# Antibody side chains at the surface of a bacterial YCII-related protein

Target, a bacterial YCII-related domain-containing protein: MTTLFAIHALDRDGALPVRLAHYDAHKAFLSDTSAHGVRIVMSGPLMSDDGEAMIGSLFLVEAPDRSHVEAFNRADPFHAAGIWRAVTITRFLRRQG

Starting antibody Fv: VH: EVQLVQSGAEVKKPGASVKVSCKASGYTFTYFSIHWVRQAPGQGLEWIGGINLLNLRPFYRRKFQGRVTMTADTSTSTVYMELSSLRSEDTAVYYCARSPAYFSHFRYWGQGTLVTVSS VL: DVQVTQSPSSLSASVGDRVTITCRSSESINPNGWPLLVSWYLHKPGKAPQLLIYENSVRASGVPDRFSGSGSGTDFTLTISSLQPEDFATYYCQQSDDYTSTFGQGTKVEIK

Here is the predicted structure of the unmutated complex.
């Protein structure tokens, strides 16, 4: 039985050019997550209110436990590039959607 | 305030080239892409291509590959679109427009540049 | 290549009318496998296009709330709940991904 987790990752100040430089690698990483034992239910960039800049990442994933989610997050090219100043991984109960 | 200011109208003969500029101000130039969209008389909007200003890599609609070149000068925050081998059907108003990098919604537009191709 | 088709090509309406314009795509996902994002623009002769809606349903800043967007998959709709005199214009839907964009052919909204 798998559990849902929310990954909320906020970019550090000034990270946008680094995020943009690594964006294609990040997309490639997300195209096959089965090696990490994780299934992406939804994901996308967190956006500024005017919709003009990416300011973070949000994922909803299924995984056996938190440690699988932590390993998945650490394997993301964005993690290695030092893009995120704060990552919160929280268990999520889906009521709707 | 975000502004995109384009160069003035051009009149060209068939077979010539035209280079239209788009000077950006009011934002961090390299965080966005600049796209070019045209409208010929009596026609709808037509996307031509764009350029990612962080890595300076252009991307073109297949119809225009081989005839269009998009470049940028980051020191002046200016993007250029050059269209070669002009034909009469290239007569149009050419707009530059800004999008977030890796997206293509166009919140800010230049004023447009009329290019007329006639013999 | 994802194609988008608007319907109708033109319409006549009166001030106060509810207007609905549709945009249908040939695919429900873009070539990189992500869901389509559709934007809507208003265009008047002699002026640059104006962004009305992006991300299918998000109203751009400064756009009156009589404009709304909806839809997903292959079917997308722009609605003007009560047409105003300044709304007589040509409307375009646009689908896009990271590196490409396609506009619909346009819908001209004319005074009846």
């Amino acid at each position: 039985m798998t559990t849902l987790f929310a990954i909320h990752a906020l970019d550090r100040d000034g990270a946008l050019p680094v995020r943009l430089a690594h964006y294609d690698a990040h997309k490639a990483f997300l195209s096959d997550t089965s090696a990490h034992g994780v299934r992406i239910v939804m994901s996308g960039p967190l956006m500024s209110d005017d919709g003009e800049a990416m300011i973070g990442s949000l994922f909803l994933v299924e995984a056996p436990d938190r440690s699988h989610v932590e390993a998945f997050n650490r394997a993301d090219p964005f993690h290695a590039a030092g893009i995120w100043r704060a990552v919160t991984i929280t268990r999520f109960l889906r009521r709707q959607g | 305030e975000v502004q995109l200011v384009q160069s003035g109208a051009e009149v060209k003969k068939p077979g010539a080239s035209v280079k239209v500029s788009c000077k950006a101000s009011g934002y961090t130039f390299t965080y966005f892409s600049i796209h070019w969209v045209r409208q010929a008389p009596g026609q709808g909007l037509e996307w031509i291509g764009g350029i990612n200003l962080l890595n300076l890599r252009p991307f073109y609609r297949r119809k225009f590959q081989g005839r269009v070149t998009m470049t940028a000068d980051t020191s002046t925050s200016t993007v250029y679109m050059e269209l070669s081998s002009l034909r009469s059907e290239d007569t149009a108003v050419y707009y530059c427009a800004r999008s977030p990098a890796y997206f293509s919604h166009f919140r800010y537009w230049g004023q447009g540049t009329l290019v007329t191709v006639s013999s | 290549d994802v194609q988008v088709t608007q319907s109708p090509s033109s319409l006549s309406a009166s001030v106060g009318d509810r207007v609905t314009i549709t945009c249908r795509s040939s695919e429900s996902i873009n070539p990189n496998g992500w869901p389509l994002l559709v934007s809507w623009y208003l265009h008047k002769p002699g002026k640059a296009p104006q962004l009305l809606i992006y991300e299918n349903s998000v109203r751009a800043s400064g756009v009156p709330d009589r404009f709304s967007g909806s839809g997903s998959g292959t079917d997308f709709t722009l609605t003007i709940s009560s047409l105003q005199p300044e709304d007589f214009a040509t409307y375009y839907c646009q689908q896009s991904d990271d590196y490409t964009s396609t506009f619909g052919q346009g819908t001209k909204v004319e005074i009846k």

The site has a helical face, running from Leu16 to Lys27, and a strand and loop carrying Met47, Asp50, Gly51, Glu52 and Met54. In the starting design, VH covers the nonpolar helical residues, VL meets Asp24 and Lys27, and CDR-H3 gathers around Glu52.

Antibody residues are marked VH or VL, unmarked residues belong to the target, and numbering is sequential along each chain. Each trial modifies the working design, the best so far, and is compared with it. All structures and outcomes here are computed predictions, not laboratory measurements.

## CDR-H1 and CDR-H3 across the site

Trial 1. What happens when VH Y31F, VH F32H and VH Y102I are combined?

Result: Predicted binding is reduced, and the starting design stays. VH Phe31 still covers Leu16 and Pro17, while VH Ile102 keeps Leu20 and Tyr23 and adds Met54. However, VH His32 only grazes Glu52, where phenylalanine packed, and VH His105 loses its hydrogen bond to that glutamate. A looser hold on Glu52 may be responsible, though no substitution is isolated.

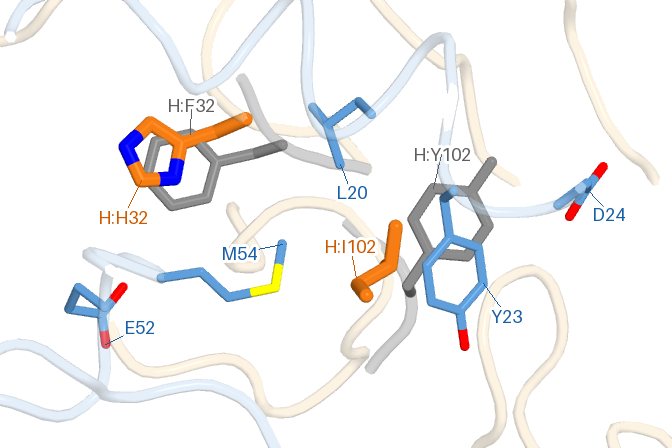
VH Y102I and VH F32H near Leu20, Tyr23, Glu52 and Met54, with old side chains gray, new ones orange and target residues blue. Dashes in these pictures mark polar contacts in a single prediction; the discussion ignores those that don't recur across predictions.

Trial 2. How does VH R98L fare in CDR-H3?

Result: It is predicted to be harmful and is dropped. VH Arg98 forms a salt bridge with Glu52, whereas uncharged leucine finds no lasting partner. VH His105 and VH Arg107 also lose contacts with the target loop, despite new packing elsewhere. The arginine probably helps organize CDR-H3 around the carboxylate.

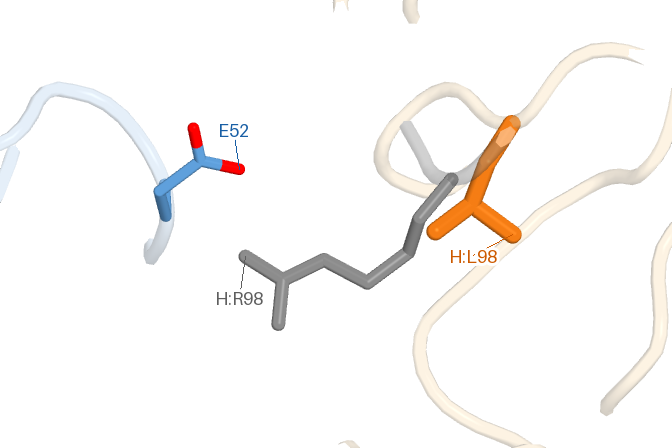
VH R98L beside Glu52.

Trial 3. What does VH Y31R do in CDR-H1?

Result: It scores below the working design and is set aside. Tyrosine lies against Leu16 and Pro17, but arginine merely brushes Pro17 and Leu20. VH Arg57 gains a salt bridge to Asp24, while VH His105 loses its bond to Glu52. A charge seems poorly suited to this nonpolar patch.

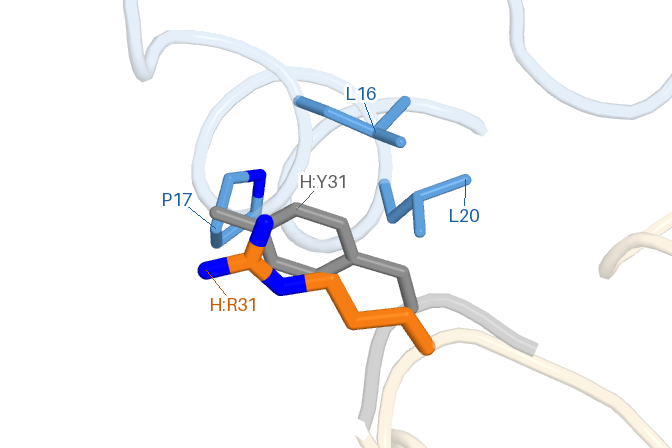
VH Y31R with Leu16, Pro17 and Leu20.

## The helical face and the acidic loop

Trial 4. What is the effect of VH L54F in CDR-H2?

Result: Predicted binding is improved, and the substitution enters the working design. Leucine touches Pro17, Leu20 and Ala21; phenylalanine rests on the latter two, and VH Arg57 now pairs with Asp24. The broad ring may fit this nonpolar surface better, or help position the neighboring salt bridge.

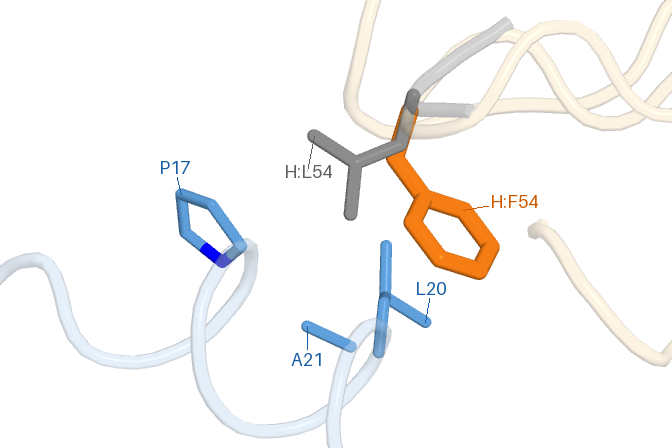
VH L54F beside Pro17, Leu20 and Ala21.

Trial 5. How do VH F54A, VH R98H and VH A101V perform together?

Result: They are strongly disfavored by the calculation and are discarded. No reliable bound arrangement emerges, so only the old contacts offer clues. The substitutions remove the ring on Leu20 and Ala21, replace the arginine paired with Glu52, and enlarge an alanine already touching Leu20. Any of these could contribute.

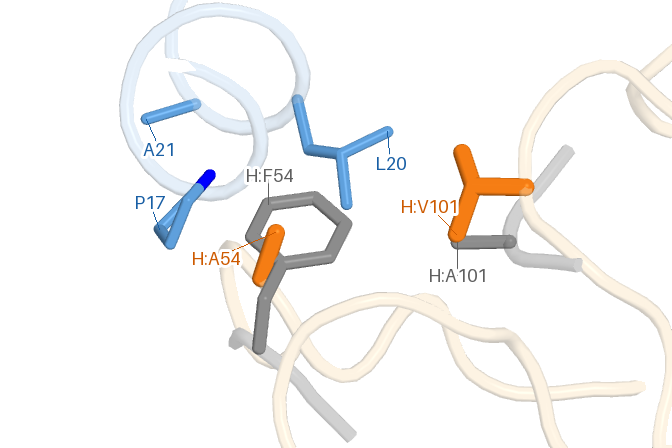
VH F54A and VH A101V with Pro17, Leu20 and Ala21.

Trial 6. What follows from VH F32Y with VL L36Y?

Result: The pair is predicted to be roughly neutral and is not adopted. VH Tyr32 leans on Glu52 as phenylalanine does, and neither residue at VL position 36 steadily touches the target. VL Trp34 gains contact with Leu30, perhaps offset by VL Asp98 approaching the like charge of Asp24.

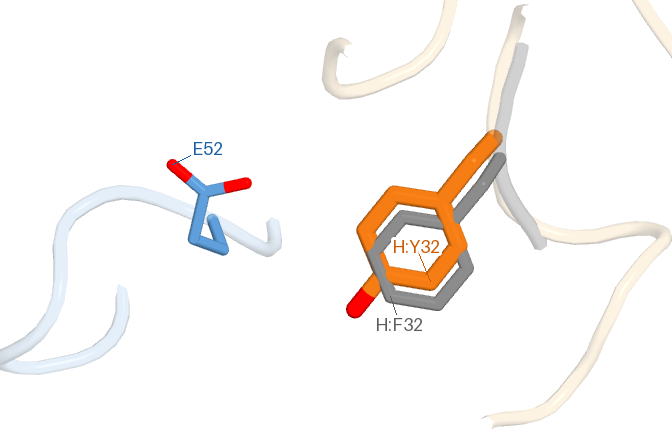
VH F32Y next to Glu52.

Trial 7. How does the design respond to VH F32R and VL D98Y?

Result: Predicted binding is reduced, so neither is kept. VH Arg32 exchanges packing on Glu52 for a salt bridge, but VL Tyr98 gives up the aspartate's bridge to Lys27 and finds no replacement. VH Arg57 also releases Asp24, and VH His105 loses its bonds to Gly51 and Glu52. These losses apparently outweigh the new charge pair.

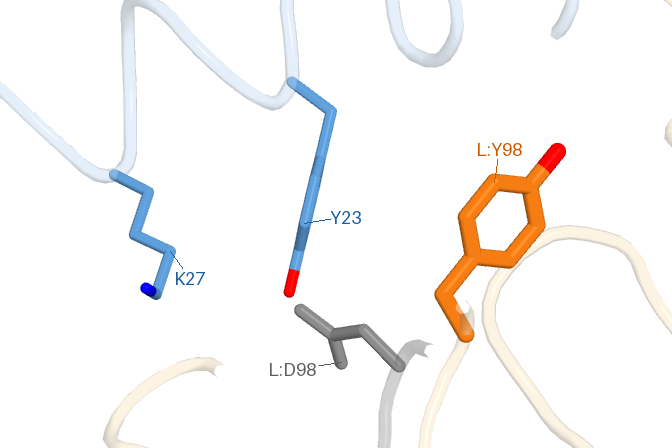
VL D98Y with Tyr23 and Lys27.

Trial 8. What does VH F54R change?

Result: It is predicted to be deleterious, and phenylalanine stays. Arginine lies along Pro17 and Leu20 and hydrogen-bonds to the Pro17 backbone, but the Ala21 contact and the bridge from VH Arg57 to Asp24 disappear. That hydrogen bond may not repay the cost of drawing a charge out of water.

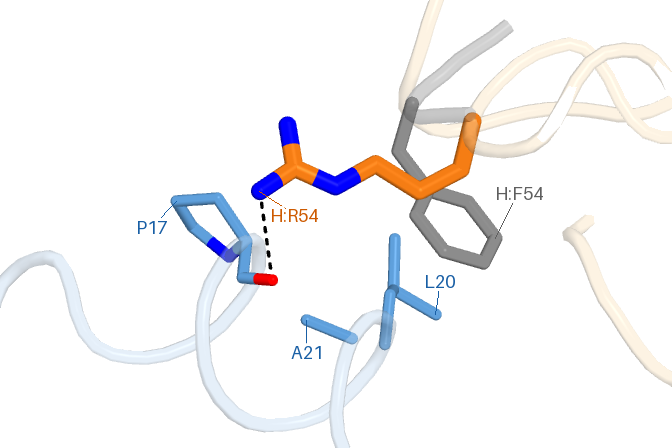
VH F54R beside Pro17, Leu20 and Ala21.

Trial 9. What comes of combining VH P100Y, VH Y102K and VL Y54F?

Result: The variant scores far below the working design and is dropped. Its placement on the target is too uncertain to describe. Possible costs include replacing the compact proline against Glu52, putting a charge where a ring meets Leu20 and Tyr23, and deleting the hydroxyl of a framework tyrosine that bonds to the Asp50 backbone.

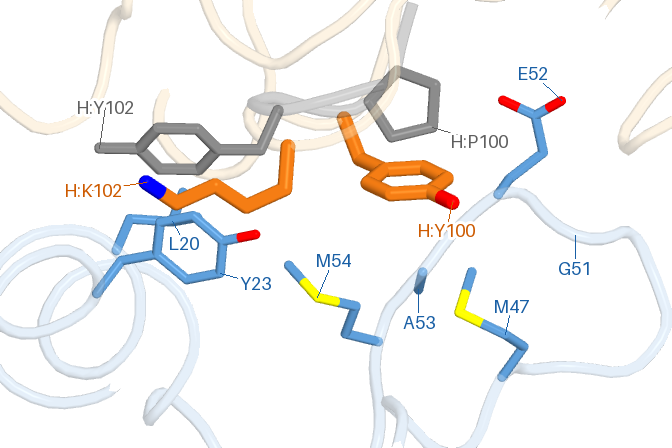
VH P100Y and VH Y102K among Leu20, Tyr23, Met47, Glu52 and Met54.

Trial 10. How does VH F54M compare?

Result: Predicted binding is essentially unchanged, and the working design keeps phenylalanine. Methionine covers Pro17 and Leu20 instead of Leu20 and Ala21. A long nonpolar chain can apparently stand in for the ring, although the contacts alone do not explain why leucine does less well.

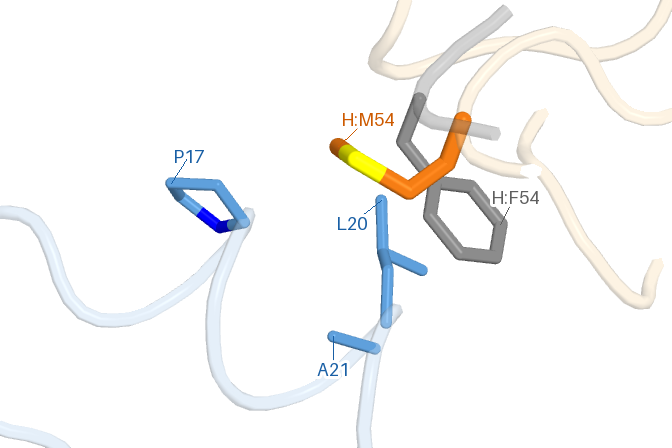
VH F54M with Pro17, Leu20 and Ala21.

## CDR-H3 and the surrounding VL and VH loops

Trial 11. What happens with VH Y102L, VH R107F and VL N32D?

Result: The set is favored by the calculation, and all three join the working design. In CDR-L1, VL Asp32 packs against Lys27 and forms a salt bridge, where asparagine hardly reached it. VH Leu102 retains Leu20 and Tyr23, and VL Trp34 and VL Asp98 gain contacts with Tyr23.

VH Phe107 still lies against Glu52 but lacks the arginine's salt bridge to it and hydrogen bond to the Asp50 backbone. Bonds from VH His105 to Glu52 and VL Tyr54 to Asp50 also go. Gains around Lys27 and Tyr23 plausibly outweigh these losses, but no single substitution can be credited.

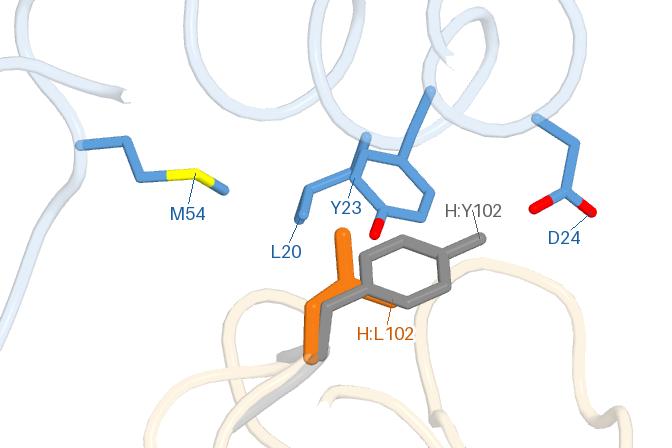
VH Y102L near Leu20, Tyr23, Asp24 and Met54.

Trial 12. What is the effect of VH L102Y with VL N56D?

Result: The pair is predicted to be beneficial, and both are carried forward. The restored VH Tyr102 meets Leu20 and Tyr23 just as leucine does. VL position 56, in CDR-L2, has no persistent target contact before or after, and VL Tyr99 stops packing against Tyr23. These contacts do not explain the gain.

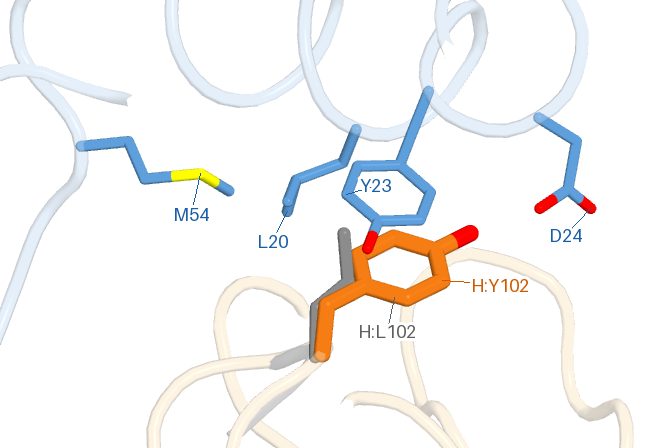
VH L102Y near Leu20, Tyr23, Asp24 and Met54.

Trial 13. How does VH Y31N fare?

Result: It is predicted to be harmless but brings no clear gain, so tyrosine stays. Asparagine keeps Leu16 and gives up Pro17. The ring thus seems dispensable, suggesting that arginine's charge or length was the difficulty in trial 3, though the surrounding design differs.

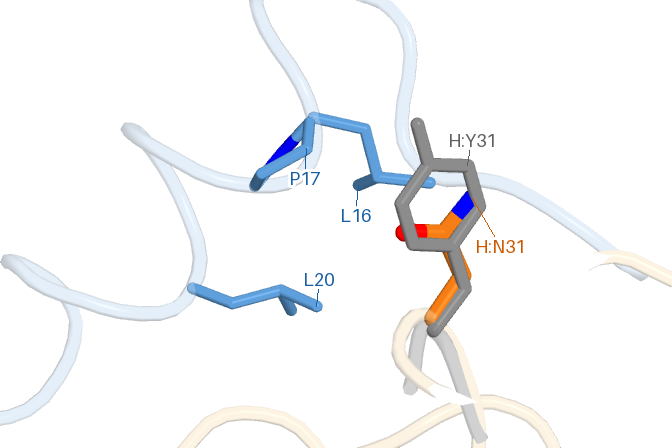
VH Y31N beside Leu16, Pro17 and Leu20.

Trial 14. What does VL E55S do in CDR-L2?

Result: It is disfavored by the calculation and is not retained. Glutamate only skims Met47, and serine makes no stable contact. Although other contacts form on the helical face, VH Ala101 leaves Leu20, VH Phe103 leaves Met47, and VH His105 loses its bond to Gly51. The glutamate may act indirectly, by supporting CDR-H3.

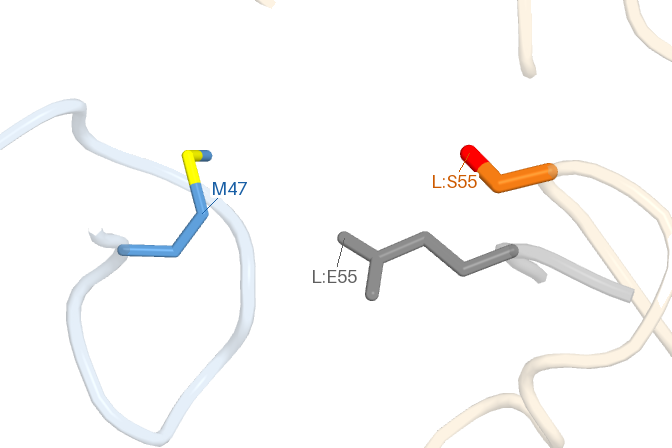
VL E55S near Met47.

Trial 15. How do VH F54L, VH R98Y and VL Y54R perform together?

Result: Predicted binding is greatly reduced, and the working design stands. There is no dependable model of this complex. The set reverses the substitution from trial 4, removes the arginine paired with Glu52, and puts a charge where a ring rests on Gly51. Earlier trials make the first two plausible costs, but their shares are unknown.

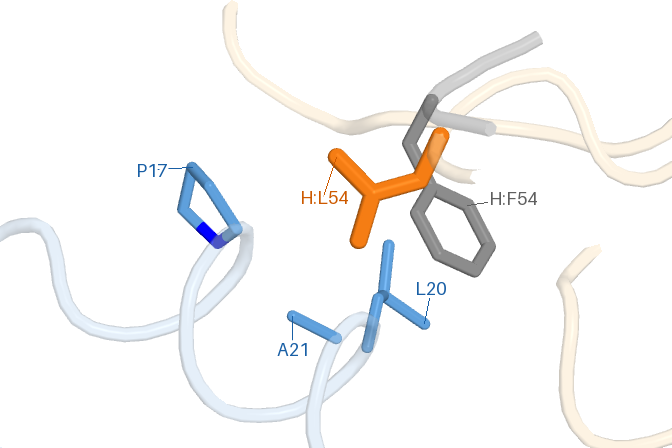
VH F54L with Pro17, Leu20 and Ala21.

## The interface as a whole

The best design carries VH L54F, VH R107F, VL N32D and VL N56D. In predicted binding it scores far above the start, and its interface is modelled with confidence.

Its sequence: VH: EVQLVQSGAEVKKPGASVKVSCKASGYTFTYFSIHWVRQAPGQGLEWIGGINLFNLRPFYRRKFQGRVTMTADTSTSTVYMELSSLRSEDTAVYYCARSPAYFSHFFYWGQGTLVTVSS VL: DVQVTQSPSSLSASVGDRVTITCRSSESINPDGWPLLVSWYLHKPGKAPQLLIYEDSVRASGVPDRFSGSGSGTDFTLTISSLQPEDFATYYCQQSDDYTSTFGQGTKVEIK

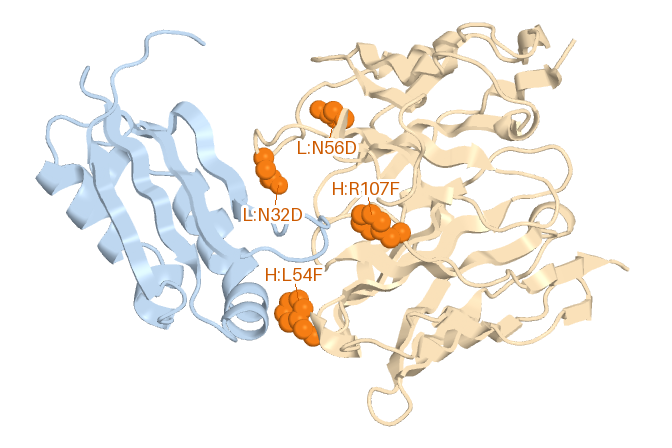
The final complex, with the target pale blue, the antibody pale orange and side chains that differ from the start as orange spheres.

On the helical face, the predictions favor nonpolar cover: phenylalanine or methionine at VH position 54 over Leu20, and a residue such as VH Tyr102 across Leu20 and Tyr23. Nearby charges have complementary partners in the best model, with VL Asp32 and VL Asp98 at Lys27 and VH Arg57 at Asp24.

At the strand and loop, they favor VH Arg98 opposite Glu52, accompanied by VH His105 bonding to the Gly51 backbone and VH Phe103 covering Met47 and Met54. VL Glu55 is preferred to serine despite its slight direct contact.

The calculations advise against arginine at VH positions 31 and 54, and against combinations that strip away the partners of Glu52 or Lys27 or replace several packing residues with very different side chains.